The starting design was a 90-residue minibinder whose four helices lay against a helical stretch of its target, an SRPBCC family protein from Polyangiaceae.

Target: MDEVHVNVYIHAPVARVFEIVSDHESFMRAEDGTRTKLVRPGTAERNGLGALREVQVRSGIRGLEEITAFERPSSFAYRLRETTLPIRHHGGLLRFIPRGEGTQVDWSSRFEVTLPLVARPVEILTRQITKVAFSEMLFVAKARLEAEPR

Starting design: SREAVVALIRKSAALFKKSTKLSKKAFELMAKLVEVMIEDEFNEDDDPDNDPITQFYESLSPKELEIFRKALKLFLADFFKYFKLVAASL

Predicted complex (target, then binder):
């Protein structure tokens, strides 16, 4: 069982940070060819509870994620339901905590690699790469949000 | 073990370097990322203010961040090829 935690401070109001990060098609769309499509809207909000987001990167890697909890502007959770990676996902959670004039964003994810004979260094490398990817997404959002007039 | 993790991380970076044409600055940033990942994995002190990966991103100028994002994209695409090769070797 691997667990990743990323914690990034964004100098922007919590409502605005939540709005940007929970906009699934925009937040998870990157210049690297990553595409996100909302294949099913949420029951109360388009990006909220029950939404299905399909994430696809240029290399052919694909994931289908369901939003399993959604509390604007404080938190949302998701679960990877389908993936082309040899990974079983146990849940992801984003929390948005007001701190001074800004927002502390805490992103955690739990997963395991399903290959039967995976060496421990490969598991550790997978965990580190995931942490780097999460950090990149939040720092891109941070740069956008902090460039906005307050 | 530390030695095995370091060896795998460095081998992955070496394969990436051989298969990719990047600017000198891009390779420098990717090399720094490798050392930061090793430091983060073996950091026994979980002080929130001492997160090597967060500190790495905070150290980048806007221009460096752009260069790094492009290099990281290529690395991630190649990483899954390397991952399959390592798994097939086990």
């Amino acid at each position: 069982m691997d667990e990743v935690h990323v914690n990034v401070y964004i100098h922007a109001p919590v409502a605005r940070v939540f709005e940007i990060v929970s906009d699934h098609e925009s937040f998870m769309r990157a210049e690297d060819g990553t595409r996100t499509k909302l294949v099913r809207p949420g029951t109360a909000e388009r990006n909220g509870l029950g939404a299905l987001r399909e994430v696809q990167v240029r290399s052919g890697i694909r994931g289908l994620e369901e939003i399993t909890a959604f509390e604007r502007p404080s938190s949302f959770a998701y679960r990877l339901r389908e993936t082309t990676l040899p990974i079983r996902h146990h849940g992801g959670l984003l929390r948005f905590i007001p701190r001074g004039e800004g927002t502390q964003v805490d992103w955690s994810s739990r997963f395991e690699v399903t290959l039967p004979l995976v060496a421990r260094p490969v598991e550790i490398l997978t965990r580190q790469i995931t942490k780097v990817a999460f950090s990149e997404m939040l720092f891109v959002a941070k740069a956008r949000l902090e460039a906005e007039p307050r | 073990s530390r030695e095995a993790v370091v060896a795998l991380i460095r081998k992955s970076a070496a394969l990436f370097k051989k298969s990719t044409k990047l600017s000198k600055k891009a390779f420098e940033l990717m090399a720094k990322l490798v050392e930061v990942m090793i430091e983060d994995e073996f950091n026994e002190d979980d002080d929130p203010d001492n997160d090597p990966i967060t500190q790495f991103y905070e150290s980048l100028s806007p221009k460096e961040l752009e260069i790094f994002r492009k290099a990281l994209k290529l690395f991630l695409a190649d990483f899954f090829k390397y991952f399959k090769l390592v798994a097939a070797s086990l």

Nonpolar binder side chains covered the target's Pro121, Leu125, Ile129 and Val132, while charged ones paired with Arg127, Lys131 and Glu136. Below, residues numbered above 90 belong to the target, and the rest to the binder unless stated otherwise. All structures and binding outcomes were predicted, and none was measured. Each trial mutated the best design so far, called the parent.

## Trial 1: I53T+R69Y

Ile53 rested on Lys131 and Val132, while Arg69 formed salt bridges with the target's Glu31 and Glu136. The mutant was expected to bind far less avidly than the parent. No reliable complex emerged. Lost nonpolar surface, lost charge pairing or both could have been responsible.

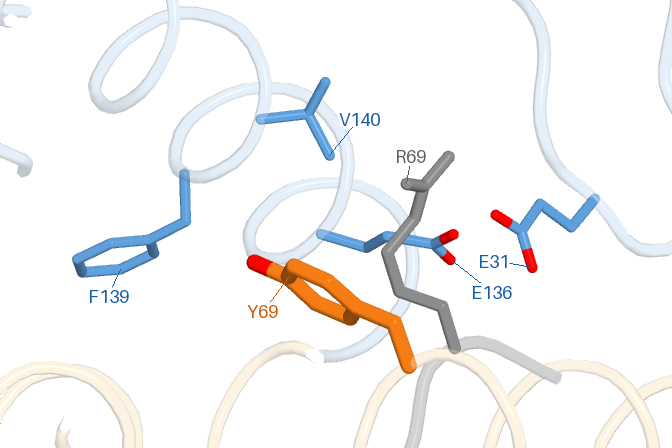
R69Y near target Glu31 and Glu136, with the old side chain gray, the new one orange and target residues blue. Here and below, any dashes link polar atoms that lie close in one sampled model; the text follows the consensus of the predictions, so the two can differ.

## Trial 2: D40N

Asp40, in helix 2, hydrogen-bonded to Gln128 and paired with Lys131. D40N probably left the binder binding less tightly, according to the prediction. Its placement became uncertain. Asparagine is similar in size but neutral, which suggested that the charge mattered.

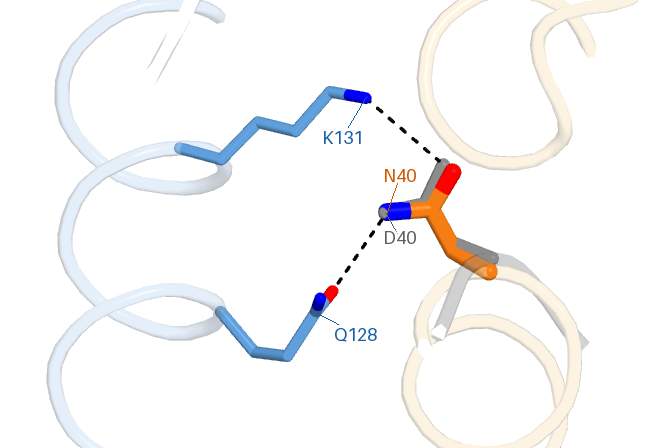
D40N beside target Gln128 and Lys131.

## Trial 3: M37Y+K73R

Met37 lay across Gln128, Ile129 and Val132, and Lys73 touched the target's Asp32. Against the parent, the computed outcome was far worse. No dependable binding mode was found. A rigid ring may not have fitted where flexible methionine had, though neither mutation was tested alone.

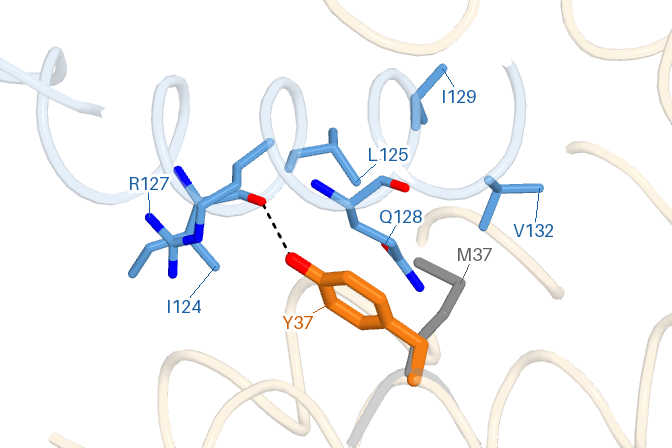
M37Y among target Gln128, Ile129 and Val132.

## Trial 4: Y57A

Tyr57, in helix 3, hydrogen-bonded to the Val132 backbone and covered Ser135, Glu136 and Phe139. The mutant was predicted to bind less avidly. It could not be placed with confidence, plausibly because alanine supplied neither the hydroxyl nor the broad ring.

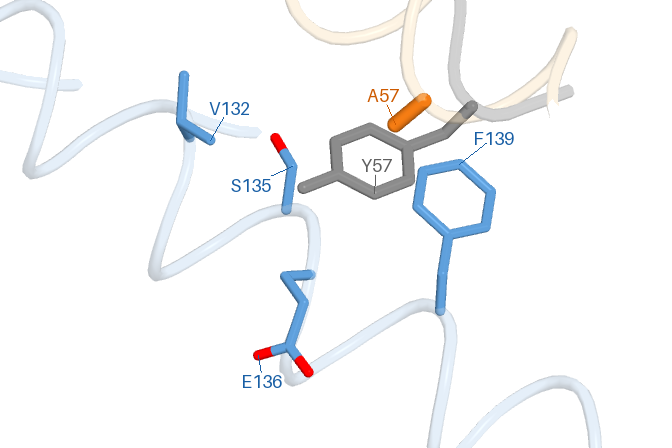
Y57A facing target Val132, Ser135, Glu136 and Phe139.

## Trial 5: T54I+F75Y

Thr54 in helix 3 met Phe139, and Phe75 in helix 4 met Ile129. The pair left the binder with much tighter predicted binding, and this design became the parent. Both new residues kept those partners, while Lys73 gained the target's Ala30. Isoleucine may have suited the aromatic Phe139 better than polar threonine, but its share could not be separated from that of Tyr75.

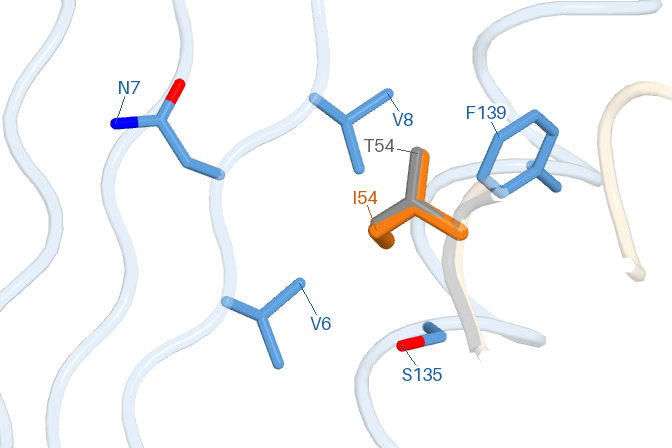
T54I near target Ser135 and Phe139.

## Trial 6: V5I+D40F

Val5, in helix 1, touched Pro121 and Ile124, while Asp40 held Gln128 and Lys131. Compared with the parent, the prediction was worse. Ile5 kept only Ile124, and Phe40 leaned on Lys131 without either polar bond. This fitted a need for charge at position 40, although V5I may also have contributed.

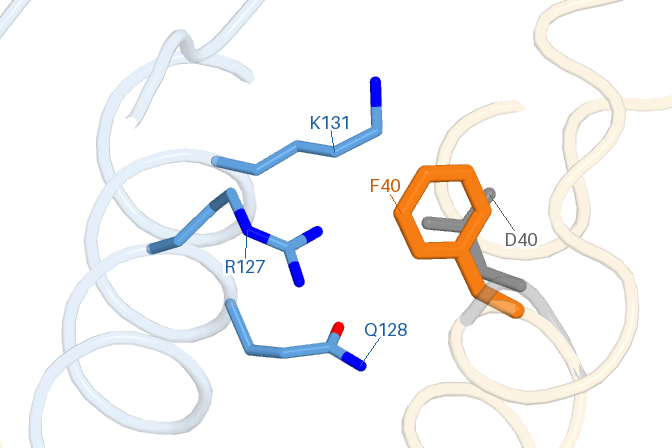
D40F beside target Arg127, Gln128 and Lys131.

## Trial 7: L8A

Leu8, in helix 1, spanned Pro121, Val122 and Leu125. The mutant was expected to bind less avidly than the parent. Ala8 reached only Pro121, presumably leaving this nonpolar patch less well covered in this design.

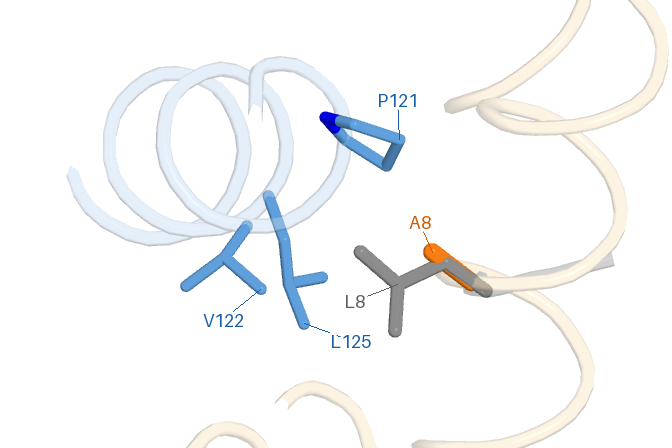
L8A facing target Pro121, Val122 and Leu125.

## Trial 8: L33W+D51E

Leu33 sat on Val132, and the loop residue Asp51 paired with Lys131. As modelled, these mutations probably left binding much weaker. Trp33 reached Ile129 and Val132, but Met37 lost both, and Glu51 gave up the salt bridge and only grazed the target's Val6. The bulky indole may have displaced its methionine neighbor.

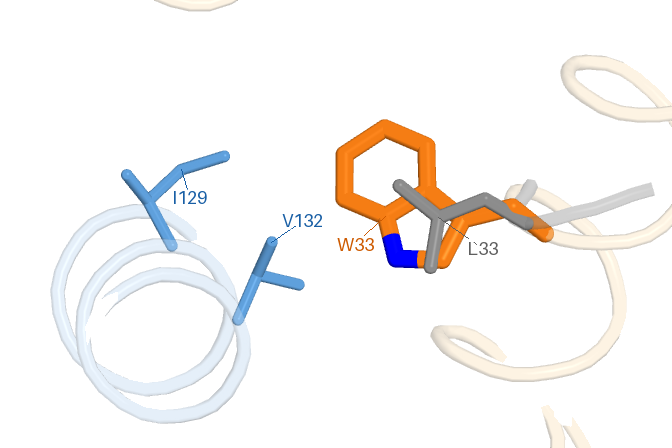
L33W beside target Ile129 and Val132.

## Trial 9: E41Y+R69W

Glu41 touched Ile124, paired with Arg127 and hydrogen-bonded to Gln128, while Arg69 bridged the target's Glu31 and Glu136. Set against the parent, the pair was computed to be worse. The binder shifted, with Tyr41 against Ile124 and Gln128 and Trp69 hydrogen-bonded to Glu136. These neutral contacts apparently did not replace the salt bridges.

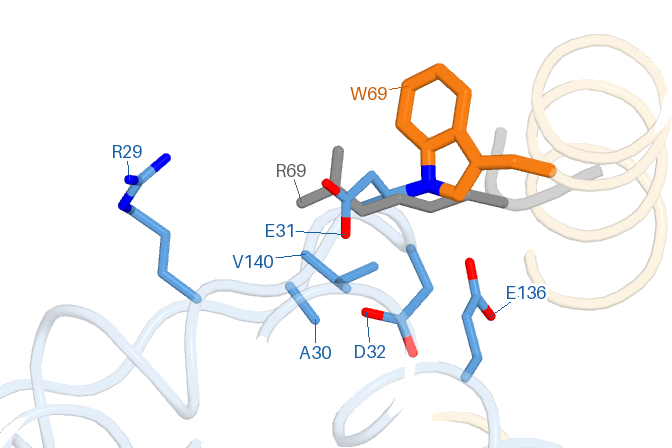
R69W near target Glu31, Glu136 and Val140.

## Trial 10: A4L+L8I

Ala4 skimmed Pro121, beside the patch covered by Leu8. The mutant was predicted to bind less avidly. Leu4 still made only glancing contact, and Ile8 kept Pro121 and Leu125 but lost Val122. Branching nearer the backbone may have fitted position 8 less well.

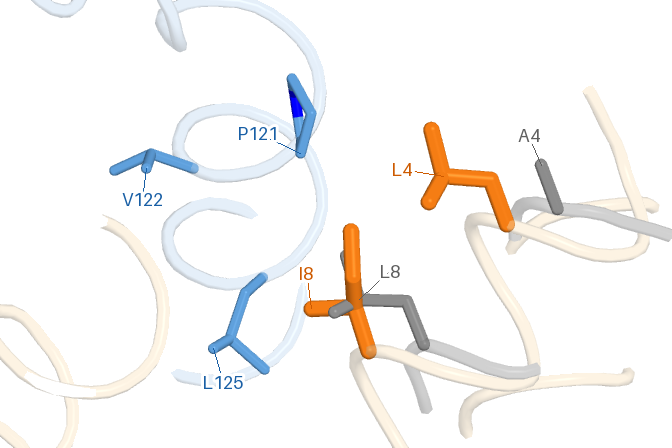
L8I and A4L facing target Pro121, Val122 and Leu125.

## Trial 11: V5I+L8M

Val5 and Leu8 shared Pro121 within the patch running to Leu125. Replacing both probably loosened binding, the prediction indicated. Met8 retained all of leucine's partners, whereas Ile5 again lost Pro121. That repeated loss hinted that valine fitted position 5 better, without proving it.

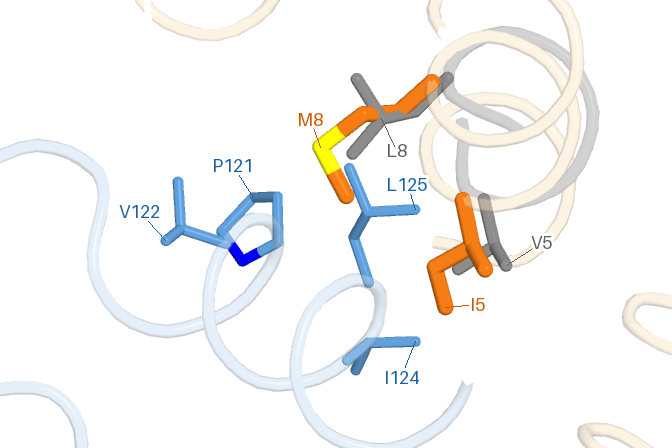
L8M and V5I facing target Pro121, Val122, Ile124 and Leu125.

## Trial 12: D51Y+F80K

Asp51 paired with Lys131, and Phe80 lay on the target's loop residues Leu85 and Pro86. The computed result was about equivalent to the parent, which was retained. Tyr51 hydrogen-bonded to the target's His5, and Lys80 met the target's Ile61. New contacts may have offset the losses, which included the Tyr57 hydrogen bond.

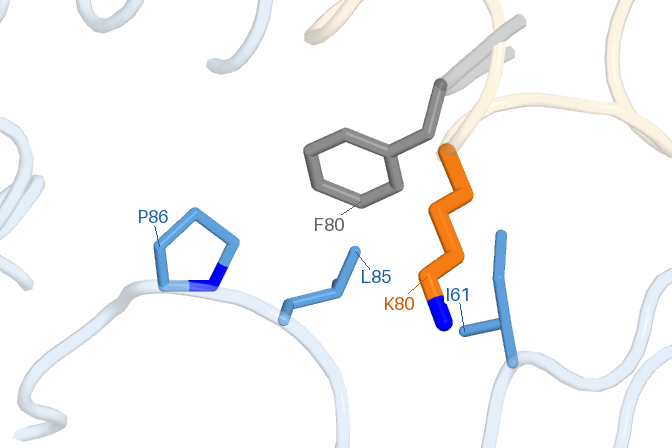
F80K among target Ile61, Leu85 and Pro86.

## Trial 13: A4F+D78G

Ala4 scarcely reached Pro121, and Asp78 only brushed the target's Ser59. The mutant was expected to bind about as avidly as the parent and was not kept. Phe4 settled on Pro121, while Gly78 had no lasting contact. Both positions seemed peripheral, though opposing effects could have cancelled.

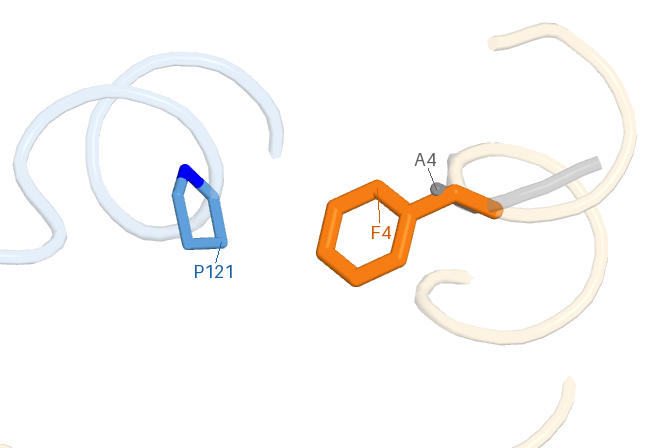
A4F beside target Pro121.

## Trial 14: A4V+I54V

Ala4 lay at the edge of Pro121, and Ile54 rested on Phe139. The pair probably left the modelled binder holding less tightly. Val4 engaged Pro121 and Val54 kept Phe139, but Leu8 lost Val122 and Arg69 lost its bridge to the target's Glu31. The smaller Val54 may have covered the ring less fully, though its effect was not isolated.

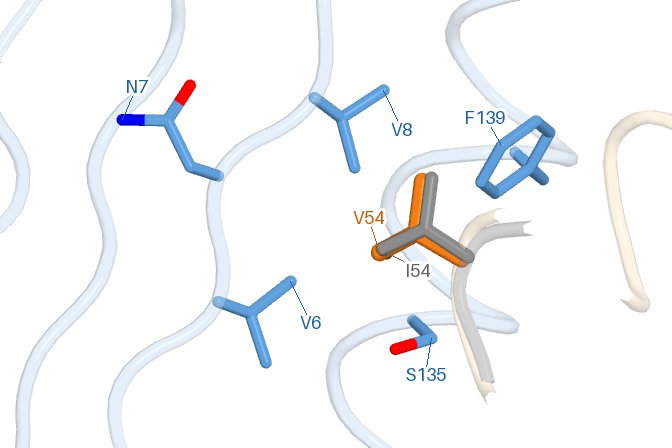
I54V near target Ser135 and Phe139.

## Trial 15: E41W

Glu41, in helix 2, engaged Ile124, Arg127 and Gln128. Relative to the parent, the prediction was far worse. No trustworthy arrangement remained to inspect. As with tyrosine, a large neutral ring seemed a poor substitute for a carboxylate facing arginine.

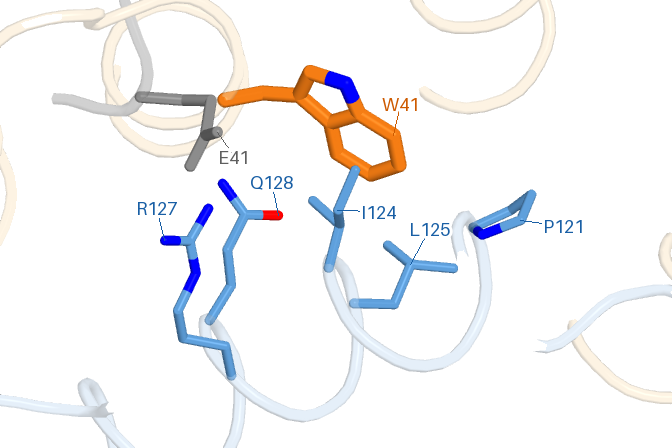
E41W near target Ile124, Arg127 and Gln128.

## Trial 16: F83L

Phe83, in helix 4, contacted Leu115 and Val122. The mutant was predicted to bind more avidly and became the parent. Leu83 kept Val122 and Leu76 gained Ile129, although Arg69 lost its bridge to the target's Glu31. The smaller side chain may have let the helix settle, but the contacts alone did not explain the gain.

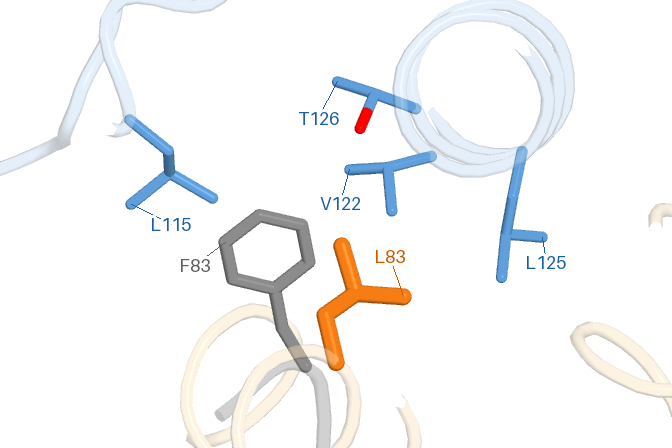
F83L among target Leu115, Val122 and Leu125.

## Trial 17: L8A+F80P

Leu8 covered Pro121, Val122 and Leu125, while Phe80 touched the target's Leu85, Pro86 and Thr126. By prediction, the pair probably tightened binding, and both mutations were kept. Ala8 held only Pro121, but Ser12 reached Leu125, and Pro80 met the target's Ile61 and Leu85. Since L8A alone had hurt an earlier parent, proline may have reseated helix 4 and compensated, although F80P was never tested alone.

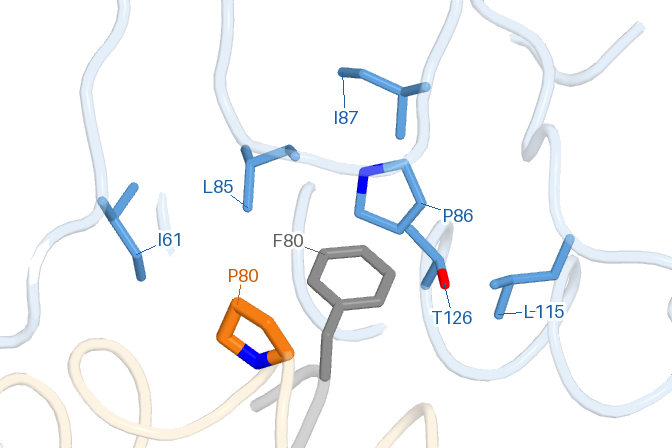
F80P among target Ile61, Leu85, Pro86 and Thr126.

## What the target wanted

The best design overall carried L8A+T54I+F75Y+F80P+F83L. Its modelled interface was confident, and it ranked far above the start.

Final design: SREAVVAAIRKSAALFKKSTKLSKKAFELMAKLVEVMIEDEFNEDDDPDNDPIIQFYESLSPKELEIFRKALKLYLADFPKYLKLVAASL

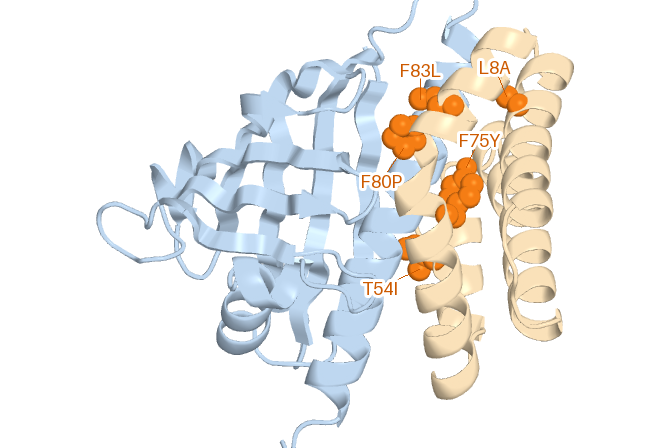
The final complex, with the target pale blue, the binder pale orange and side chains differing from the start as orange spheres.

The predictions favored a nonpolar strip along the target's helix, with Val5 at Pro121 and Ile124, Leu33 and Ile53 at Val132, flexible Met37 at Ile129 and Val132, and the large Tyr57 reaching to Phe139. They preferred Ile54 and Tyr75 as a pair, and leucine over phenylalanine at position 83. Position 8 depended on context: leucine did best until alanine was combined with Pro80 and Leu83.

Beside this strip, the predictions favored complementary charges, with Asp40 facing Lys131, Glu41 facing Arg127 and, on the evidence of paired mutations only, Arg69 facing Glu136. They disfavored designs that neutralized these residues, truncated Tyr57 or placed large rings at positions 33 or 37, and they showed no clear benefit from added bulk at position 4.